# A minibinder on the surface of thiamine diphosphokinase

The target is thiamine diphosphokinase from Bacillaceae.

Target sequence: MTRVGIVGNGPKEQLPNLLTYQEEVDFWIGADRGALYLAEQGITIDIALGDFDSVTESEYAIIEKHAELFDKHPVMKNQTDLEIAIETGKKKEASEFYLFGATGGRLDHALMNLQLLYPLLQQGKRAVILDKGNRIEMLKPGSYSVEEEGYSYISFLAFTPVAAGLTLTGFVYPLENKTIHWGSSLCISNELSQKKGTFSFSKGILILVKSYDAV

Starting binder sequence: DSEFDPEELQYFREFAEFMGSLGPNQFAARRLKIVFEIYKDDEEVVKIMYEVLADHPELLKKVEELLNQ

Computed backbone of the complex, before any changes:
Amino acid sequence: MTRVGIVGNGPKEQLPNLLTYQEEVDFWIGADRGALYLAEQGITIDIALGDFDSVTESEYAIIEKHAELFDKHPVMKNQTDLEIAIETGKKKEASEFYLFGATGGRLDHALMNLQLLYPLLQQGKRAVILDKGNRIEMLKPGSYSVEEEGYSYISFLAFTPVAAGLTLTGFVYPLENKTIHWGSSLCISNELSQKKGTFSFSKGILILVKSYDAV
Amino acid sequence: DSEFDPEELQYFREFAEFMGSLGPNQFAARRLKIVFEIYKDDEEVVKIMYEVLADHPELLKKVEELLNQ
Repeated sequence: MTRVGIVGNGPKEQLPNLLTYQEEVDFWIGADRGALYLAEQGITIDIALGDFDSVTESEYAIIEKHAELFDKHPVMKNQTDLEIAIETGKKKEASEFYLFGATGGRLDHALMNLQLLYPLLQQGKRAVILDKGNRIEMLKPGSYSVEEEGYSYISFLAFTPVAAGLTLTGFVYPLENKTIHWGSSLCISNELSQKKGTFSFSKGILILVKSYDAV
Repeated sequence: DSEFDPEELQYFREFAEFMGSLGPNQFAARRLKIVFEIYKDDEEVVKIMYEVLADHPELLKKVEELLNQ
């Protein structure tokens, strides 16, 4: 089972330390400036892709030196570089996707990138968006266990207009069979009251965010 | 026929109205496309979505293009 790490074009200062994910990632894709971010951390880039028109010649040389394969392509109006990188990972038969550099810039781009978790979910892939202070994933109805993993808060948001049957056990703010809607803040900034919590829901699609306050 | 009660169906209407208020952009179109895909067999949800989007023809066109891919 291949685990793909994809680094997009988001602000470098919002990236986590990518080296901490090397044991969880089998294959690194750098999209545009994301390729430079990988090279700067000394991570071998398995595929660097994009049009690279936002990098300088010296930056391009750094990327070229650290990339095993280049996939230079023209600007695509109907696909972002992150979408192309995801498709590349699917062609490598990846089952897990770690998405970096997808947040922290323009909010409209981050909201679009969040939506990319949905087709991956529908295809049975495990996918997570990661930045400096956040771990974001999308979930189908079911029952789950959860640990803090070094984060301070656990938040649930409805991705679909309605998410029904939300039950939280082992949380500071428990819930039983609660319906939440896409505009609800009811389930934001919860915390575990014990080492491991559980949650379940019966309808809709949820976004799960683990986070901590920025310093 | 619908798996949602009237209060739940109202949230679908409010969601579609909010997306329509954002104008005919790719974010709104992709979010609406996903709702149509998930709830394609829910007659009341589909009816509500089209009722709201009738007031947003450019956005509806983008959604229909995405659904036909």

Every structure, contact and outcome described here is computed; none has been measured.

## The loop and both helices at first contact

Candidate 1 carries four mutations: Glu3 to Ile in the binder's N-terminal loop, Phe12 to His and Phe15 to Trp in helix 1, and Phe27 to Tyr in helix 2. It is expected to help, and all four are carried forward into the new parent. The new side chains largely keep the old footholds: His12 on target Pro161 and Val162, Trp15 on Pro161 and Trp182, Tyr27 on Leu111, Met112 and Gln115. Ile3 keeps its backbone hydrogen bond to target Lys203 and now also rests against that residue. Nearby, binder Glu8 gains a salt bridge with Lys203, a pairing of opposite charges that may contribute. Binder Tyr39 loses its packing on Thr160. Nothing here separates the four mutations.

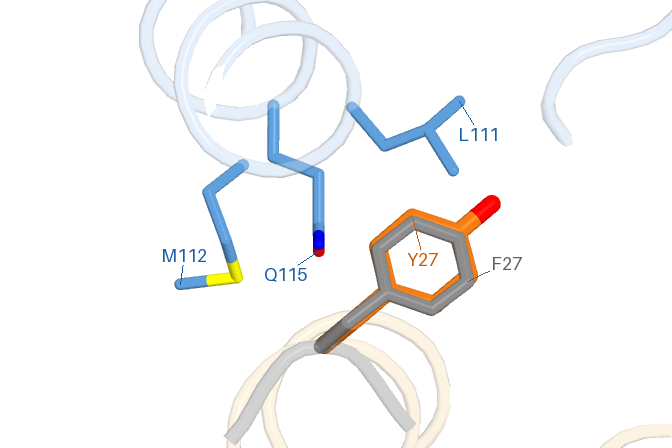
Close-up of Phe27 to Tyr, with the old side chain gray, the new one orange, and target residues Leu111, Met112 and Gln115 blue. The close-ups each come from a single predicted structure, whose polar contacts are dashed; a bond that most other predictions lack is treated as absent in the text.

Candidate 2 combines Glu8 to Lys in helix 1 with Gln26 to Glu, Arg30 to Gln and Ile34 to Ala in helix 2. The modelled interaction gets far weaker, and the parent stays. In the parent, Glu8 bonds to target Thr179 and Lys203, Gln26 lies on Met112, Arg30 forms a salt bridge with Glu83, and Ile34 covers Tyr118 and Phe159. The model can no longer place this variant dependably, so its new contacts cannot be read. One likely factor is charge: Lys8 would put a positive group beside the target's own Lys203.

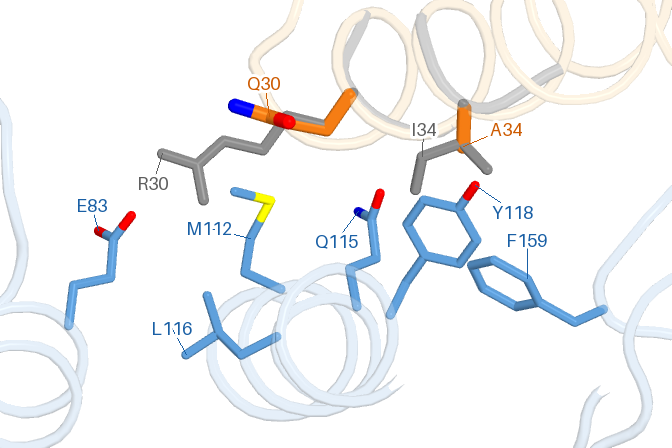
Close-up of Arg30 to Gln and Ile34 to Ala, laid onto the earlier design's pose, with target residues Glu83, Met112, Gln115, Leu116, Tyr118 and Phe159.

Candidate 3 changes Glu14 to Trp and Trp15 to Ile in helix 1, and Arg30 to Ile in helix 2. It is expected to hurt badly, so the parent is kept. Glu14 only grazes target Trp182 beforehand, and Trp14 finds no lasting contact. Ile15 still reaches Pro161 and Trp182. Ile30 stays on Met112 but loses the salt bridge with Glu83, since it has no charge to offer; that probably costs something. Elsewhere, binder Met19 picks up Trp182 while Tyr27 lets go of Met112.

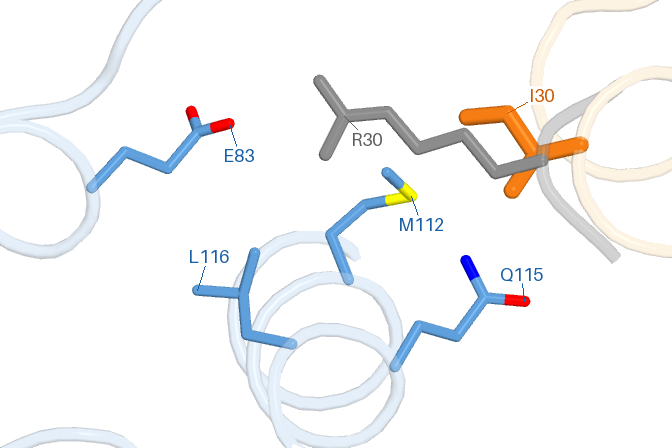
Close-up of Arg30 to Ile, with target residues Glu83, Met112, Gln115 and Leu116.

## The Lys203 corner and the Gln115 helix

Candidate 4 brings Glu8 to Val and Tyr11 to Ile in helix 1, with Tyr27 to Phe in helix 2. The modelled interaction gets weaker, and the parent stands. Ile11 still covers target Val162 and His181, and Phe27 still covers Leu111, Met112 and Gln115. The visible change is at position 8, where Val turns to Val162 and gives up the bonds to Thr179 and Lys203. An uncharged side chain cannot pair with Lys203, which is a reasonable partial explanation. Binder Ile3 also loses its backbone bond to Lys203, while Arg31 gains a hydrogen bond to Gln115.

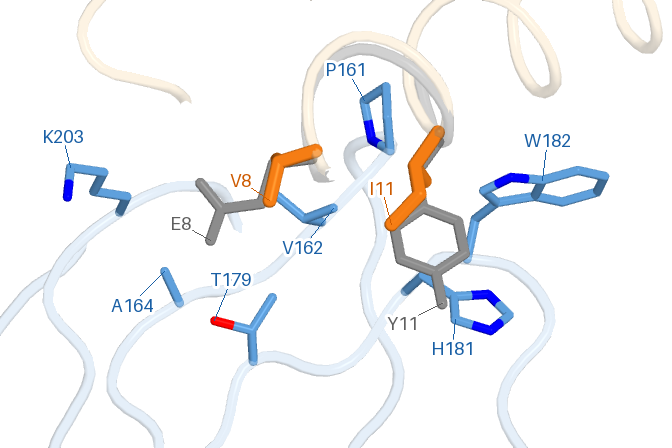
Close-up of Tyr11 to Ile and Glu8 to Val, with target residues Pro161, Val162, Ala164, Thr179, His181, Trp182 and Lys203.

Candidate 5 pairs Glu14 to Pro in helix 1 with Tyr27 to Met and Tyr39 to Phe in helix 2. This is expected to hurt badly; nothing is carried forward. Before the change, Tyr27 lies across target Leu111, Met112 and Gln115, whereas Glu14 and Tyr39 make only slight contact, with Trp182 and with Thr160 and Gly204 respectively. The variant has no dependable placement to compare. Proline fits poorly inside a helix, so position 14 may matter here for the binder's own shape.

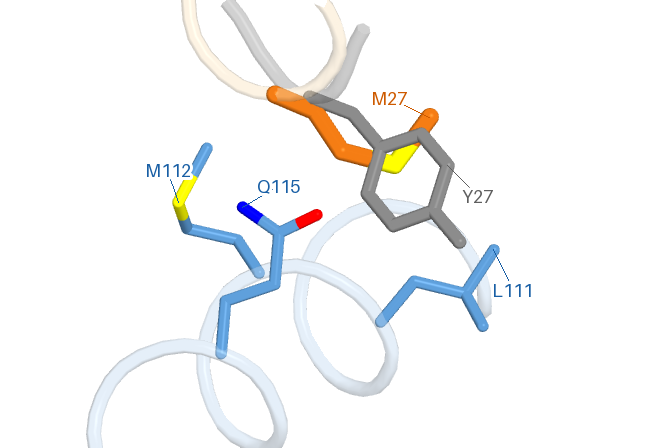
Close-up of Tyr27 to Met, with target residues Leu111, Met112 and Gln115.

Candidate 6 has Glu8 to Trp in helix 1, plus Arg30 to His and Arg31 to Ser in helix 2. The modelled interaction gets far weaker, leaving the parent in place. Trp8 spreads over target Val162 and Thr179 but drops the salt bridge with Lys203. His30 keeps Met112 and loses Glu83. Ser31 retains a hydrogen bond to Gln115 yet no longer reaches Phe159, perhaps simply because it is so much smaller than Arg. Binder Phe4 and Tyr11 also lose their packing on Lys203 and Val162.

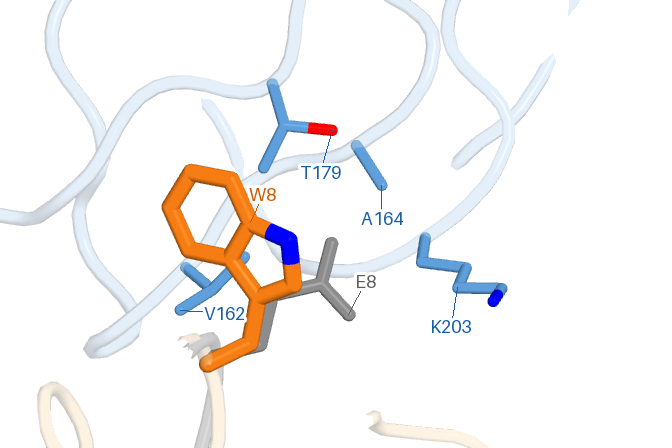
Close-up of Glu8 to Trp, with target residues Val162, Ala164, Thr179 and Lys203.

Candidate 7 combines Trp15 to Asp in helix 1 with Gln26 to Leu and Glu37 to Val in helix 2. It is expected to hurt badly, and the parent remains. In the parent, Trp15 sits on target Pro161 and Trp182, Gln26 on Met112, and Glu37 just brushes Tyr118. The model finds no reliable position for the variant. Asp15 would offer a small charged group where a broad aromatic one had met Pro161 and Trp182, a likely mismatch.

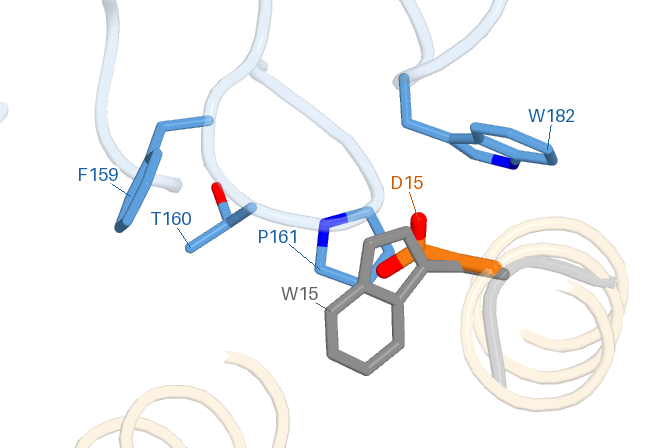
Close-up of Trp15 to Asp, laid onto the earlier design's pose, with target residues Phe159, Thr160, Pro161 and Trp182.

## From Trp182 across to Phe159

Candidate 8 carries Phe18 to Ala in helix 1, Arg31 to Met and Glu37 to Asp in helix 2, and Leu66 to Ala in helix 4. The prediction is essentially level with the parent, which is kept. Ala18 scarcely reaches target Trp182, but binder Met19 now packs there, which may offset the loss. Met31 stays on Gln115 and Phe159 without Arg31's hydrogen bonds to either. Asp37 makes the same slight contact with Tyr118 as Glu37 did, position 66 has no lasting target contact either way, and His12 moves off Val162.

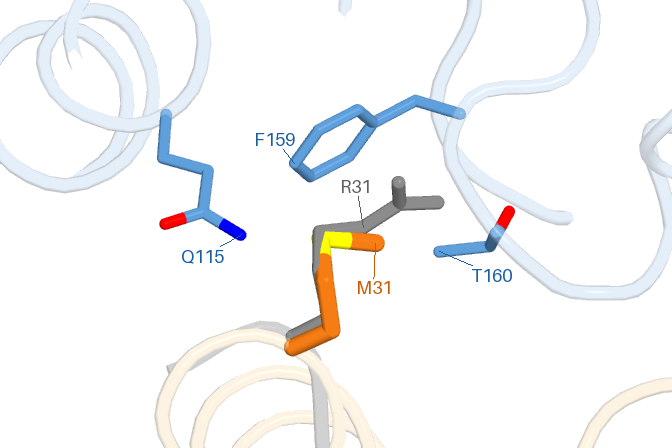
Close-up of Arg31 to Met, with target residues Gln115, Phe159 and Thr160.

Candidate 9 introduces Phe4 to Tyr in the loop, His12 to Asp and Trp15 to Ile in helix 1, and Tyr39 to Asn in helix 2. The modelled interaction gets far weaker; the parent is unchanged. Phe4 had covered target Val162 and Lys203, His12 had covered Pro161 and Val162, and Trp15 had covered Pro161 and Trp182, with Tyr39 at the edge near Thr160 and Gly204. No trustworthy placement emerges for the variant. Asp12 would set a charge against the nonpolar pair Pro161 and Val162, one possible source of trouble among four.

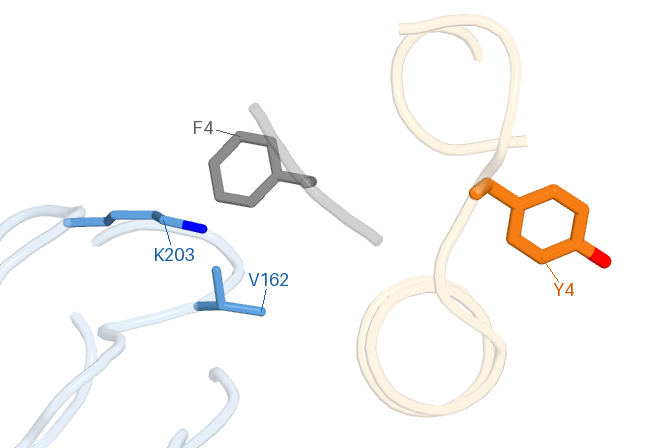
Close-up of Phe4 to Tyr, laid onto the earlier design's pose, with target residues Val162 and Lys203.

Candidate 10 changes three helix 2 residues: Tyr27 to Ile, Arg30 to Asn and Arg31 to Ile. It is expected to hurt, and the parent stays. Ile27 leaves target Leu111, Met112 and Gln115 and rests on Asp108 instead. Asn30 loses both Glu83 and Met112, and Ile31 loses Phe159; each now only skims Gln115. Replacing a large aromatic and two long charged side chains with smaller ones probably leaves this surface less well covered.

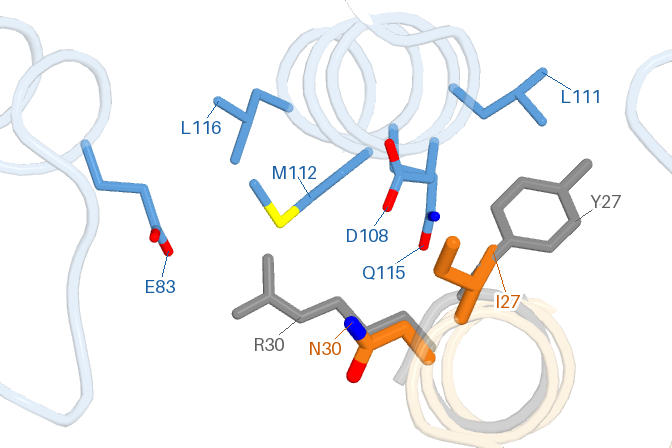
Close-up of Tyr27 to Ile and Arg30 to Asn, with target residues Glu83, Asp108, Leu111, Met112, Gln115 and Leu116.

Candidate 11 joins His12 to Tyr and Trp15 to Phe in helix 1 with Arg31 to Met in helix 2. The modelled interaction gets far weaker, so none of these is kept. Yet Tyr12 still lies on target Pro161 and Val162, Phe15 on Pro161 and Trp182, and Met31 on Gln115 and Phe159. There are even gains: binder Glu8 on Val162, Met19 on Trp182, and a hydrogen bond from Tyr39 to the backbone of Gly204. The loss of Arg31's hydrogen bonds is visible, but the contacts do not explain so large a drop.

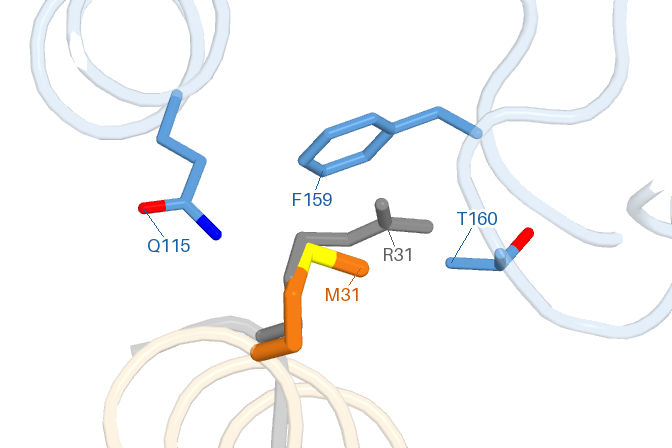
Close-up of Arg31 to Met, with target residues Gln115, Phe159 and Thr160.

## The N-terminal loop and the Pro161 side

Candidate 12 alters only the loop, with Ile3 to Val and Phe4 to Tyr. It is expected to hurt badly, and the parent is retained. Both residues lose their hold: Val3 no longer bonds to or rests on target Lys203, and Tyr4 no longer covers Val162 and Lys203. Binder Glu8 also loses its salt bridge with Lys203, while Tyr39 gains packing on Thr160. Tyr brings a polar hydroxyl to a position that had met nonpolar Val162, which may be part of the problem, though the two mutations cannot be separated.

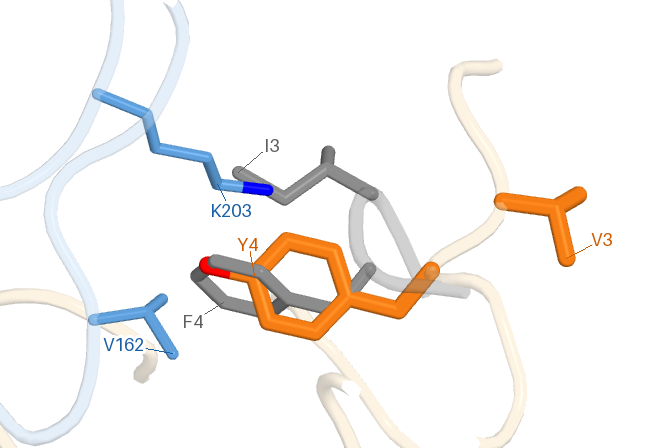
Close-up of Phe4 to Tyr and Ile3 to Val, with target residues Val162 and Lys203.

Candidate 13 has Trp15 to Met in helix 1 and Ile38 to Val in helix 2. The modelled interaction gets far weaker, and the parent stays. Trp15 had packed on target Pro161 and Trp182, and Ile38 on Tyr118. The variant has no dependable placement. Both replacements are smaller, and Met also lacks Trp's aromatic surface, so poorer coverage is a plausible cause.

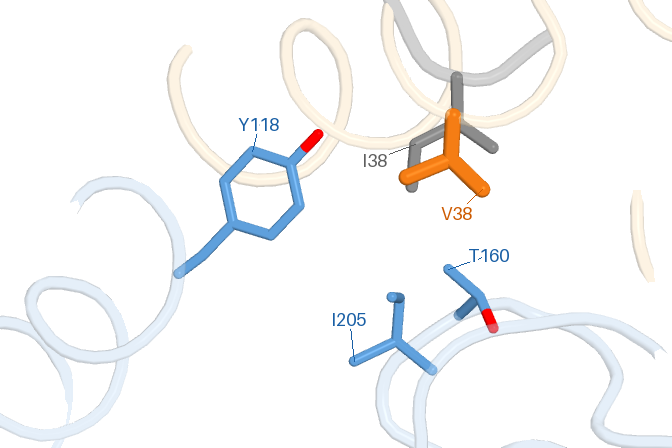
Close-up of Ile38 to Val, with target residues Tyr118, Thr160 and Ile205.

Candidate 14 pairs Trp15 to Phe in helix 1 with Tyr39 to Glu in helix 2. It is expected to hurt, so the parent is kept. Phe15 holds on to target Pro161 and Trp182, and binder Glu8 gains packing on Val162. Glu39 trades slight contact with Thr160 and Gly204 for slight contact with Lys203. Phe has a smaller aromatic surface than Trp, which may account for some of the loss.

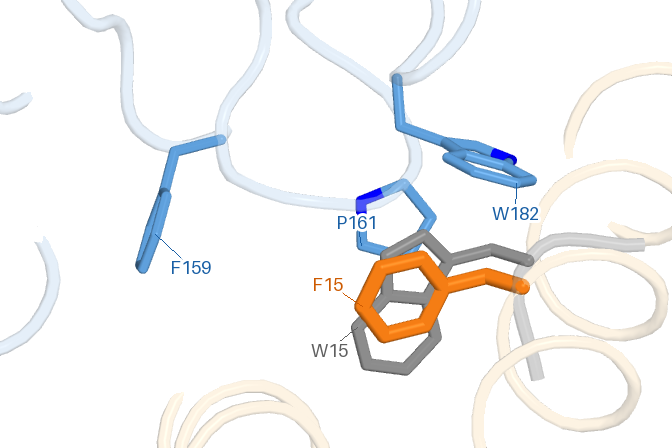
Close-up of Trp15 to Phe, with target residues Phe159, Pro161 and Trp182.

## Helix 2 from Gln115 to Ile205

Candidate 15 combines Tyr11 to Ala in helix 1 with Arg31 to Met and Lys33 to Met in helix 2. The modelled interaction gets stronger, and all three mutations join the parent. Ala11 leaves target Val162 but keeps His181. Met31 gives up Arg31's hydrogen bonds and stays packed on Gln115 and Phe159. Position 33 has no lasting target contact before or after. Binder Met19 gains Trp182, Tyr39 gains a hydrogen bond to the backbone of Gly204, and His12 loses Val162. Those two gains also appear in candidate 11, which fares badly, so the contacts alone do not explain the improvement.

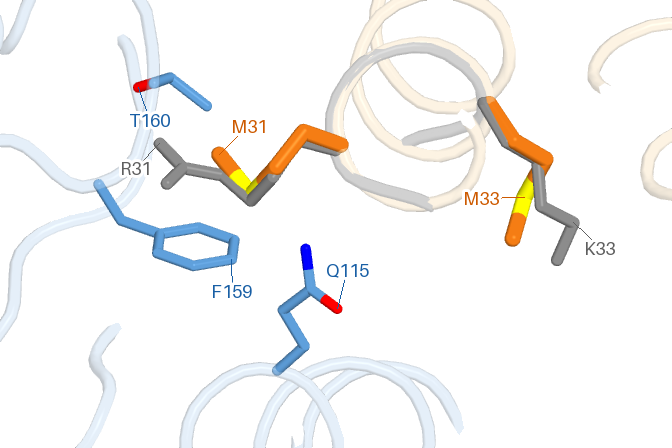
Close-up of Arg31 to Met and Lys33 to Met, with target residues Gln115, Phe159 and Thr160.

Candidate 16 makes two neighboring mutations in helix 2, Glu37 to Asp and Ile38 to Leu. It is expected to help, and both are carried forward. Asp37 turns a slight touch on target Tyr118 into a hydrogen bond, while Leu38 leaves Tyr118 and keeps Ile205. In helix 1, Glu8 loses its hydrogen bond to Thr179 and Ala11 its packing on His181. The new polar contact with Tyr118 may outweigh these losses, but the pair was not split.

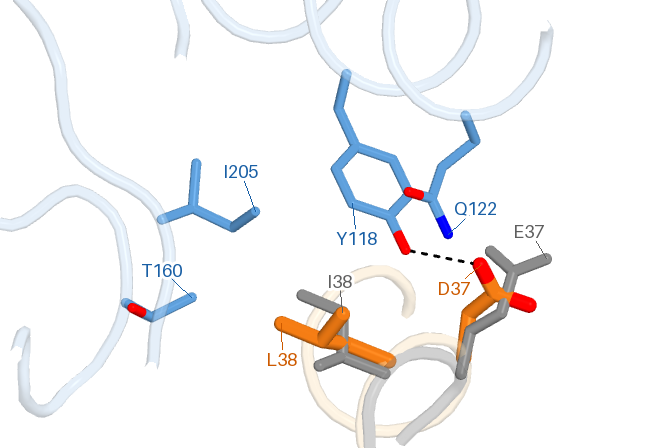
Close-up of Ile38 to Leu and Glu37 to Asp, with target residues Tyr118, Gln122, Thr160 and Ile205.

Candidate 17 carries Ala28 to Val and Arg30 to Asn, both in helix 2. The prediction barely moves, and the parent is kept. Position 28 has no lasting target contact in either form. Asn30 gives up the salt bridge with Glu83 and the packing on Met112, but packs on and hydrogen-bonds to Gln115. One polar contact may be making up for another.

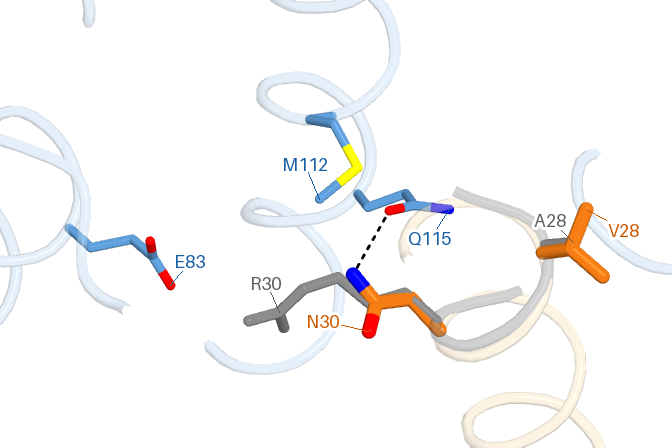
Close-up of Arg30 to Asn and Ala28 to Val, with target residues Glu83, Met112 and Gln115.

The overall best is therefore candidate 16, predicted to bind far better than the starting design. It differs from the start by Glu3 to Ile, Tyr11 to Ala, Phe12 to His, Phe15 to Trp, Phe27 to Tyr, Arg31 to Met, Lys33 to Met, Glu37 to Asp and Ile38 to Leu.

Final binder sequence: DSIFDPEELQAHREWAEFMGSLGPNQYAARMLMIVFDLYKDDEEVVKIMYEVLADHPELLKKVEELLNQ

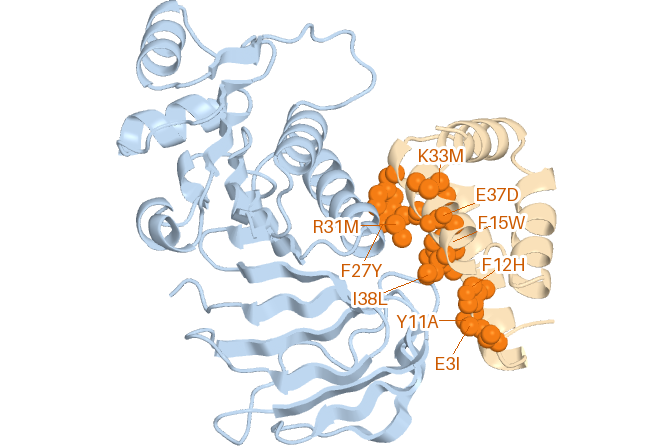
The whole final complex, with the target pale blue, the binder pale orange, and the side chains that differ from the start shown as orange spheres.

## What this target wants from a binder

The predictions favor a broad aromatic side chain at binder position 15, against target Pro161 and Trp182. Trp is in the best design, and Ile, Asp, Met and Phe all appear in weaker candidates, though always with other mutations. Position 27 likewise favors Tyr over Leu111, Met112 and Gln115; Phe, Met and Ile all come in losing combinations.

Near Lys203, they favor an acid at position 8, where Lys, Val and Trp each accompany a loss, and Phe at position 4, where Tyr does so twice. Ile3 belongs to the same anchored loop, but its own share is unresolved. Position 12 favors His on Pro161, with Asp and Tyr both found in much weaker candidates.

Along helix 2, Arg30 suits Glu83, but the near-level result with Asn suggests that another polar side chain can serve if it engages Gln115. Position 31 accepts Met against Gln115 and Phe159, with results that depend on its companions; Ser and Ile appear only in losing sets. Asp37 and Leu38 are favored together, facing Tyr118 and Ile205. Tyr39, bonded to the backbone of Gly204, is best left alone, since Phe, Asn and Glu all come with losses.

What the predictions advise against is placing positive charge beside Lys203, putting a small or charged group where Trp15 sits, and inserting proline in the middle of helix 1. These remain cautions rather than rules, because every candidate carries more than one mutation.